Client: My target is a nonstructural protein from Microviridae sp., or possibly one domain of it: MVLNAYSIYDVKAANYRTPFFCSTNGMATRMFSDLAADQQSIVFKHPDDFKLYFIGTFDDYSGELDRVNVPEFLATASDFMAKA

My starting design is a 93-residue minibinder: SKKFSNLSKKEADKIVEKARKREEDEVEEILSSIKKQAKENPGKTEETLIKGYGDVLLQPFYKALGIKGNLSEDERRLLRERTIEFLRKKLAQ

This is the structural model for those sequences.
Amino acid sequence: MVLNAYSIYDVKAANYRTPFFCSTNGMATRMFSDLAADQQSIVFKHPDDFKLYFIGTFDDYSGELDRVNVPEFLATASDFMAKA
Amino acid sequence: SKKFSNLSKKEADKIVEKARKREEDEVEEILSSIKKQAKENPGKTEETLIKGYGDVLLQPFYKALGIKGNLSEDERRLLRERTIEFLRKKLAQ
């Protein structure tokens, strides 16, 4: 099975956080949306500073890890914030 | 190397063009992703995607400056704004 690799970029730190794996962009986006809604998370506290990227794949049959040439931007955490 | 001691103008132009094409390929990947995502996802606009990609093109530039010095948060913001404007102009072409 091929898993997708994602990372959350912190604009203020100017770095990518430890990557995580999901089956689809939709699942990764949902996880990120849930994190943006968690009032205890730094993502909730600074939603304009955190961005979700797709960064590669992992094939659990062969063990092959492949990066994309250019990270694919998927969402900013503020995209999920409720409009007042 | 010694084989570049008499580099011709044509050879230099080919090296420069090859370097420019590599950079263009990365920019084209970003532009292609923006267009595809905006078309396939009604909730995403080209403008929001452009702003999301603002930091990706700056990564090599930050790496080079990290060898020579530090950028402030305000300087990084300015560079990001200029990068966003560059992408906005490329999409309008």
């Amino acid at each position: 099975m091929v898993l997708n690799a994602y990372s959350i970029y912190d604009v203020k730190a100017a770095n990518y956080r430890t990557p995580f794996f999901c089956s689809t962009n939709g699942m990764a986006t949902r996880m990120f949306s849930d994190l943006a809604a968690d009032q205890q998370s730094i993502v909730f506290k600074h939603p304009d500073d955190f961005k979700l990227y797709f960064i590669g794949t992992f094939d659990d049959y062969s063990g092959e890890l492949d990066r994309v040439n250019v990270p694919e931007f998927l969402a900013t955490a503020s995209d999920f914030m409720a409009k007042a | 190397s010694k084989k570049f001691s008499n580099l011709s103008k044509k050879e230099a132009d080919k090296i420069v063009e090859k370097a420019r094409k590599r950079e263009e390929d990365e920019v084209e990947e970003i532009l292609s992703s923006i267009k595809k995502q905006a078309k396939e996802n009604p909730g995403k606009t080209e403008e929001t995607l452009i702003k999301g990609y603002g930091d990706v093109l700056l990564q090599p530039f930050y790496k080079a400056l990290g060898i020579k010095g530090n950028l402030s948060e305000d300087e990084r913001r300015l560079l990001r704004e200029r990068t966003i404007e560059f992408l906005r102009k490329k999409l309008a072409q």

Where does it sit?

Consultant: Against the target's strand residues Y9, A14 to Y16, K51, Y53 and E72 to A75, and its loop residues V11 to A13 and N69 to P71. All three binder helices contribute. Every structure and outcome here is computed, and none is backed by experiment.

Client: The mutations are all in the binder, and each round starts from the running best. What does D55E do?

Consultant: It is predicted to improve binding and becomes the running best. In helix 2, D55 packs on target Y9 and forms a salt bridge with target K51. Glutamate loses that bridge, and a nearby backbone hydrogen bond goes too, but it hydrogen-bonds to Y9 and packs against Y9, V11 and K51. The extra methylene probably supplies useful reach.

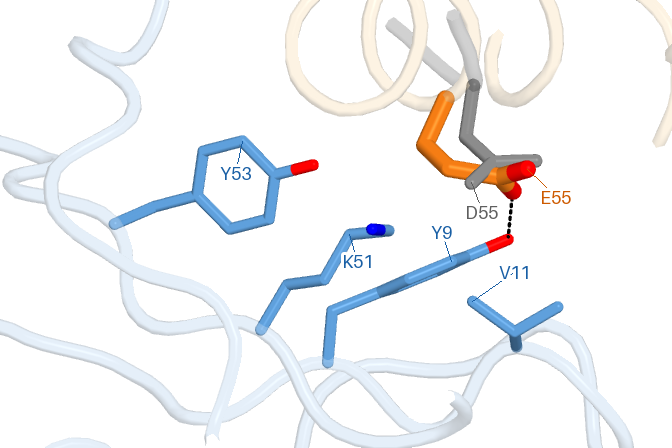
D55E, with the old side chain in gray, the new in orange, and target Y9, V11, K51 and Y53 in blue. Each close-up shows one of several predicted models, with close polar atoms joined by dashes; the discussion ignores those that don't recur across predictions.

Client: What about Y53T+E73D?

Consultant: That pair is predicted to impair binding severely, so it is dropped. Binder Y53, in helix 2, lies against target E72 and F73 and hydrogen-bonds to the F73 backbone. Binder E73, in helix 3, pairs with target K12. The variant has no reliable placement on the target. Both replacements are shorter and may fall short of those partners.

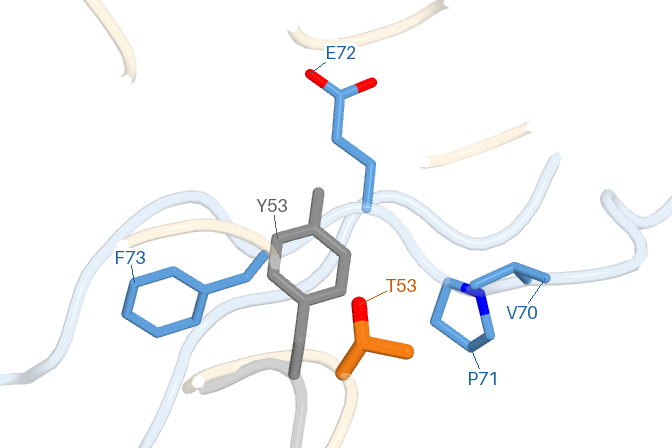
Y53T beside target V70, P71, E72 and F73.

Client: And E26Y+S33A, both in helix 1?

Consultant: These are predicted to boost binding, and both carry forward. E26 packs only on target V70, whereas tyrosine covers N69 as well, plausibly because a broad ring suits this loop. Position 33 has no lasting contact just before or after the mutation, and binder L49 loses touch with target F73. Tyrosine is the likelier contributor, though it isn't tested alone.

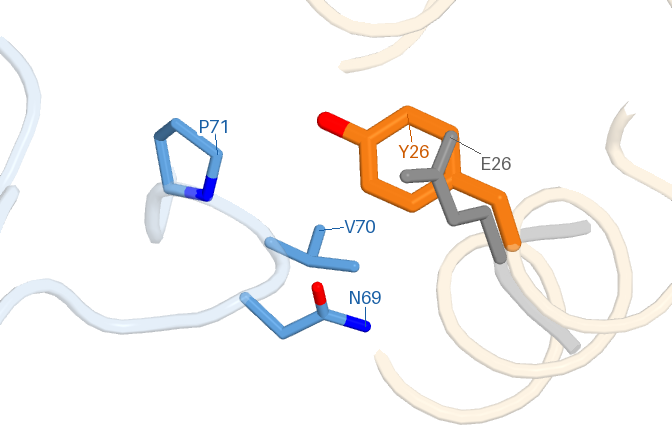
E26Y next to target N69, V70 and P71.

Client: How does E29F+Y53N fare?

Consultant: It is predicted to diminish binding sharply, and the running best stands. E29, in helix 1, hydrogen-bonds to target N69 and rests on V70, and phenylalanine cannot make that bond. Asparagine removes the binder's Y53 ring from target V70, E72 and F73. No trustworthy complex emerges, and either mutation could be responsible.

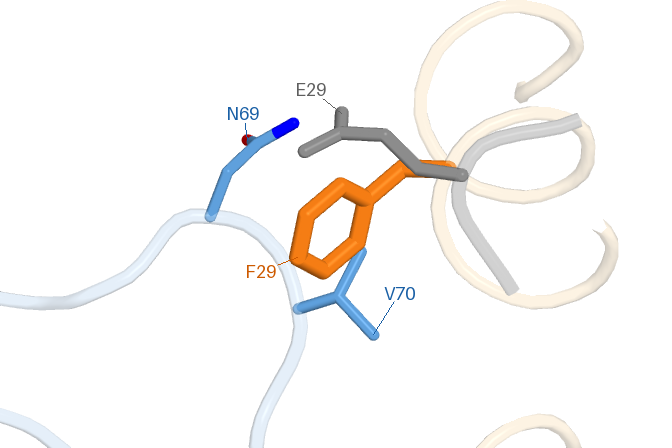
E29F laid onto the earlier design's pose, near target N69 and V70.

Client: What happens with Y26Q+E55D?

Consultant: Binding is predicted to be impaired, so neither stays. Glutamine keeps contact with target V70 but swaps the ring's packing on N69 for a hydrogen bond to its backbone. Aspartate regains the salt bridge with target K51 and loses V11, while binder R80 ends up near the like-charged K51. As in the first round, the salt bridge seems a poor trade for glutamate's reach.

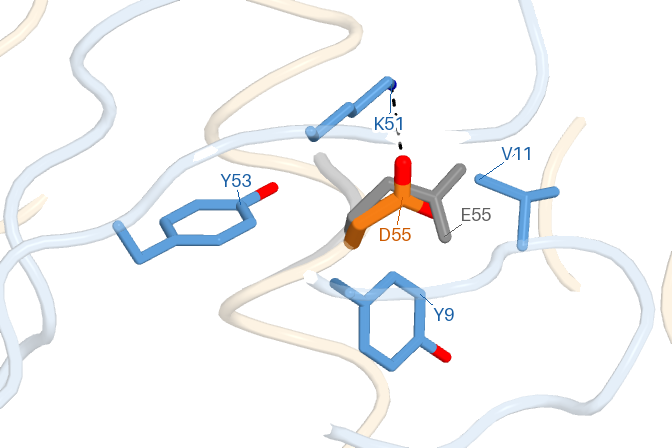
E55D among target Y9, V11, K51 and Y53.

Client: What do you make of E55G+Y62F, both in helix 2?

Consultant: Together they are predicted to impair binding heavily and are discarded. No dependable binding pose is found. Glycine removes the side chain that packs on target Y9, V11 and K51, and it tends to destabilize helices. Y62 only grazes target A14, so I suspect the glycine.

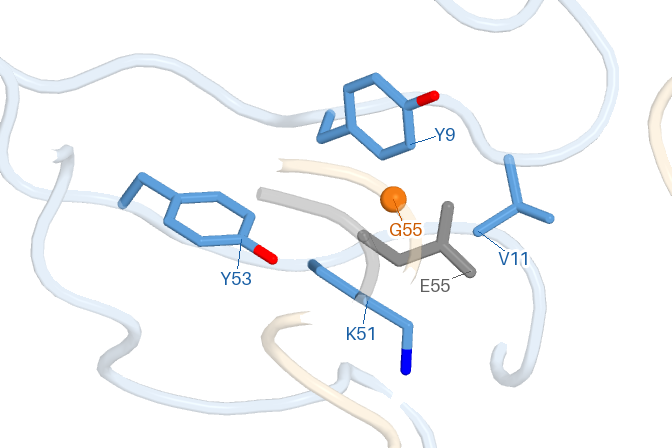
E55G with target Y9, V11, K51 and Y53.

Client: And Y62F in another pairing, Q37H+Y62F?

Consultant: This combination is predicted to improve binding and becomes the running best. In helix 1, Q37 hydrogen-bonds to the backbone of target F73, while histidine merely brushes E72 and F73. F62 makes no consistent contact. Elsewhere, binder E55 takes over from Q59 in hydrogen-bonding to target Y9, and binder R76 packs on target A14. The mutated residues' own contacts don't explain the gain, but tolerance of F62 adds to the suspicion of glycine last round.

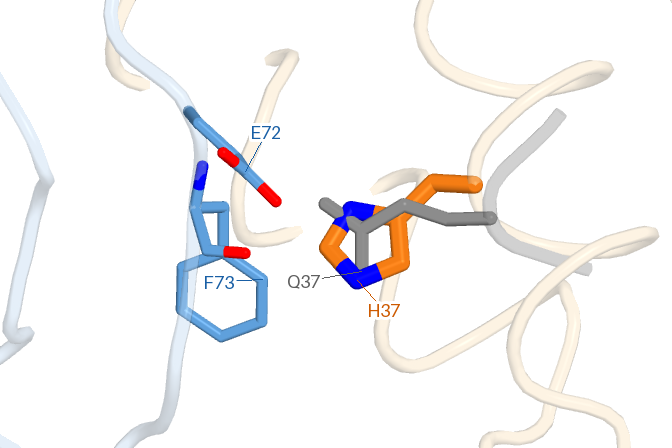
Q37H beside target E72 and F73.

Client: What does E29Q+E73A do?

Consultant: It is predicted to leave binding about the same, and it isn't adopted. Glutamine preserves the hydrogen bond to target N69, though not the packing on V70. Alanine gives up both packing and the salt bridge with target K12. Neither charge appears essential, which points toward binder Y53 as the costly loss in Y53T+E73D.

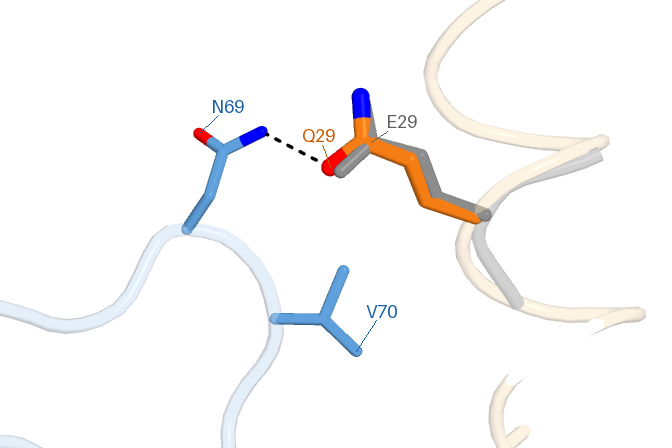
E29Q near target N69 and V70.

Client: How about E55L+E73W?

Consultant: Those mutations are predicted to diminish binding, so the running best is unchanged. Leucine still packs on target Y9 and K51 but cannot hydrogen-bond to Y9. Tryptophan lies against target K12 without a salt bridge. Since that bridge looks dispensable, the lost bond to Y9 is a plausible cause, although tryptophan's bulk may also matter.

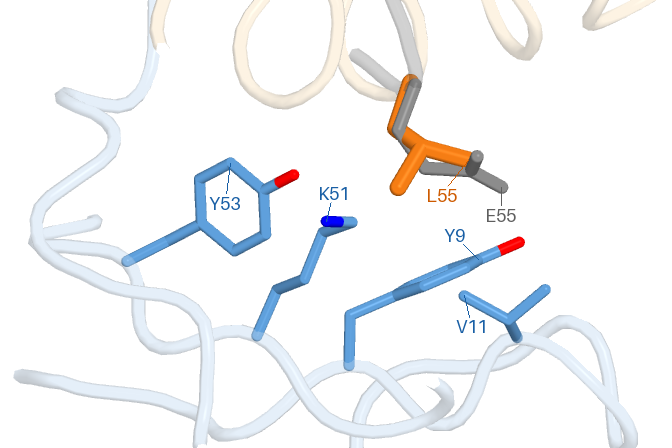
E55L against target Y9, V11, K51 and Y53.

Client: What comes of P60A+N70K?

Consultant: The pair is predicted to boost binding and is carried forward. Neither position 60, in helix 2, nor 70, in the following loop, holds a contact before or after. However, binder K68 now packs on target A14 and hydrogen-bonds to its backbone, and binder R80 packs on target V11. Binder E29 and R76 lose their packing on target V70 and A14, respectively. Replacing a helical proline may let the binder settle differently, but the effect could come from either mutation.

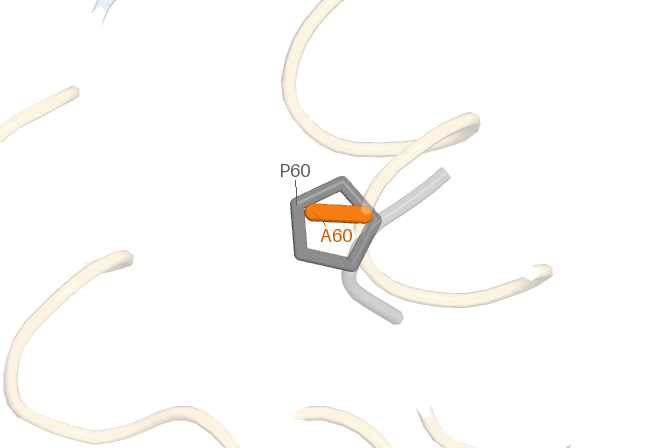
P60A, with no target residue near enough to be drawn.

Client: And Y26I+E73D?

Consultant: Predicted binding is impaired, and both are set aside. By now Y26 packs on target N69 and V70 and hydrogen-bonds to the N69 backbone, whereas isoleucine keeps only V70. Aspartate loses hold of target K12. Binder H37 gains contact with target F73, but binder K68 leaves A14. Given that an earlier design tolerates losing the K12 contact, the missing tyrosine seems the likelier problem.

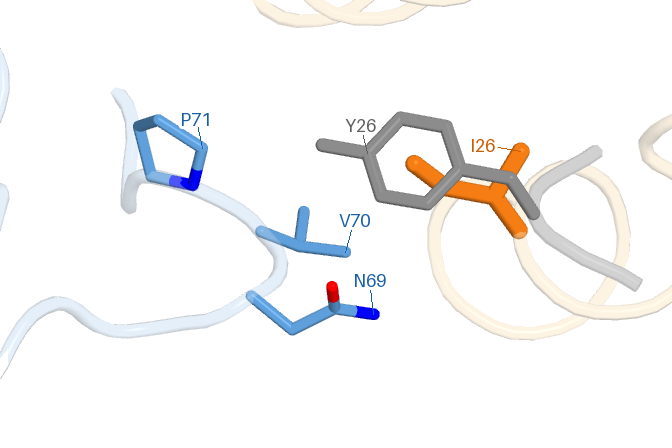
Y26I alongside target N69, V70 and P71.

Client: What about K14E on its own?

Consultant: Binding is predicted to be essentially unchanged, so the running best keeps its lysine. Neither side chain at this helix 1 position engages the target, which probably explains why reversing the charge matters so little.

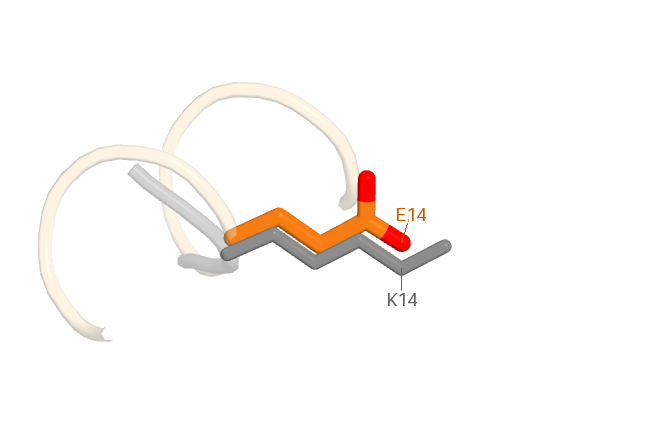
K14E, with no target residue within drawing range.

Client: How does Q59V+G69D turn out?

Consultant: It is predicted to improve binding, giving a new running best. In helix 2, Q59 packs on target Y9 and hydrogen-bonds to Y9 and the A14 backbone. Valine gives up those bonds and packs against both Y9 and Y16, suggesting that these aromatic rings suit a compact nonpolar partner. Binder D69, in the loop, makes no steady contact, nor does the glycine it replaces. Its neighbor K68 gains a hydrogen bond to the backbone of target A13, so the credit may be shared.

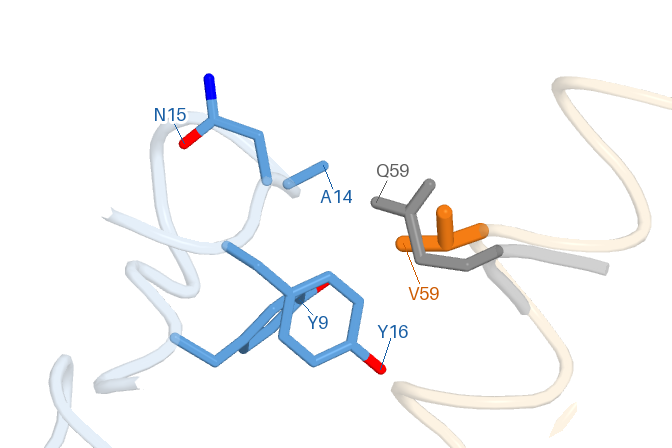
Q59V with target Y9, A14, N15 and Y16.

Client: What is the effect of E55V+V59R?

Consultant: They are predicted to diminish binding greatly and are not kept. V55 packs on target Y9, K51 and Y53 but loses V11 and the hydrogen bond to Y9. Arginine, long and charged, fails to replace valine's packing on target Y9 and Y16. Binder Y53 and K68 also lose hydrogen bonds to the target backbone, and F62 loses packing on target A14. Disturbing both partners of Y9 may loosen the wider interface.

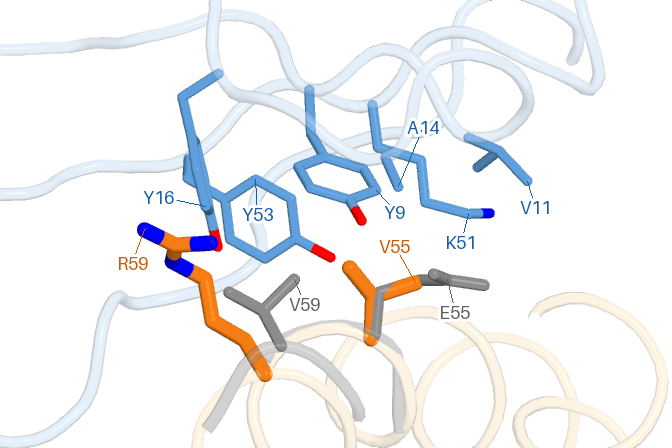
E55V+V59R amid target Y9, V11, A14, Y16, K51 and Y53.

Client: And E55M+R76V?

Consultant: This pairing is predicted to impair binding, so the running best holds. Methionine matches glutamate's packing on target Y9, V11 and K51 but lacks the hydrogen bond to Y9. In helix 3, R76 hydrogen-bonds to the backbone of target K12, while valine only skims A14. Binder F62 also comes away from A14. Packing alone may not suffice at 55, though losing the arginine could matter too.

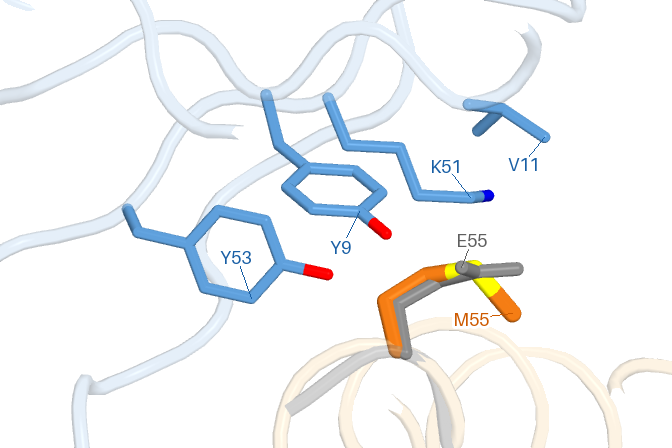
E55M near target Y9, V11, K51 and Y53.

Client: What does Y53R+R80I do?

Consultant: It is predicted to impair binding drastically and is rejected. The binder has no credible position on the target. Arginine replaces the ring that covers target V70, E72 and F73, and isoleucine in helix 3 cannot reproduce R80's side-chain hydrogen bond to the V11 backbone. Every replacement of binder Y53 loses the pose, which implicates tyrosine, although each comes with a second mutation.

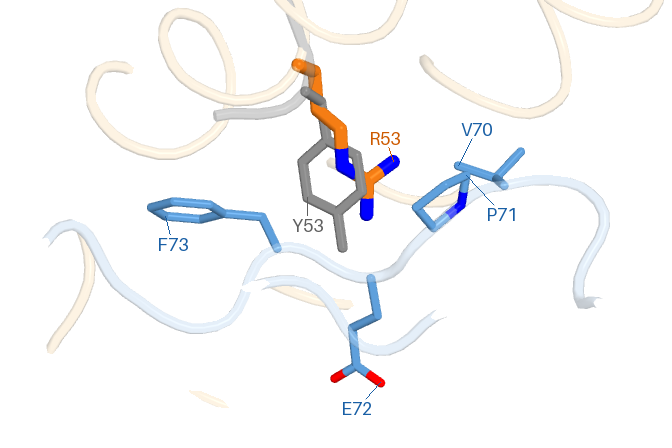
Y53R laid onto the earlier design's pose, by target V70, P71, E72 and F73.

Client: Which design is best overall?

Consultant: The one carrying E26Y+S33A+Q37H+D55E+Q59V+P60A+Y62F+G69D+N70K: SKKFSNLSKKEADKIVEKARKREEDYVEEILSAIKKHAKENPGKTEETLIKGYGEVLLVAFFKALGIKDKLSEDERRLLRERTIEFLRKKLAQ

It is predicted to bind far better than the start, and its modelled interface is confident.

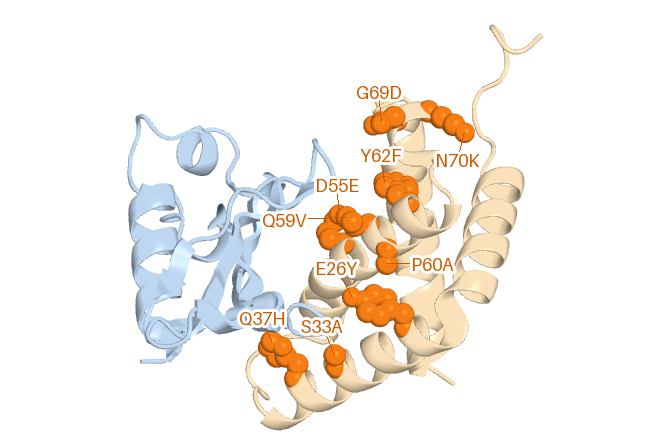
The final complex, with the target in pale blue, the binder in pale orange and the side chains that differ from the start as orange spheres.

Client: So what does this target want from a binder?

Consultant: The predictions favor an interface centered on helix 2. That means tyrosine at 53 to cover target V70, E72 and F73, glutamate at 55 to reach V11 and K51 while hydrogen-bonding to Y9, and a compact nonpolar residue such as valine at 59 against Y9 and Y16. Of these, only glutamate is supported by a single mutation.

On one flank, they favor tyrosine at 26 and a hydrogen-bonding side chain at 29 for the target's N69 and V70 loop. On the other, the long side chains of binder K68, R76 and R80 reach the target backbone from V11 to A14, while the salt bridge to K12 looks optional. Alanine at 60 and the accompanying loop mutations may help indirectly.

The predictions argue against replacing either tyrosine, putting a shorter or nonpolar residue at 55, or placing arginine at 59.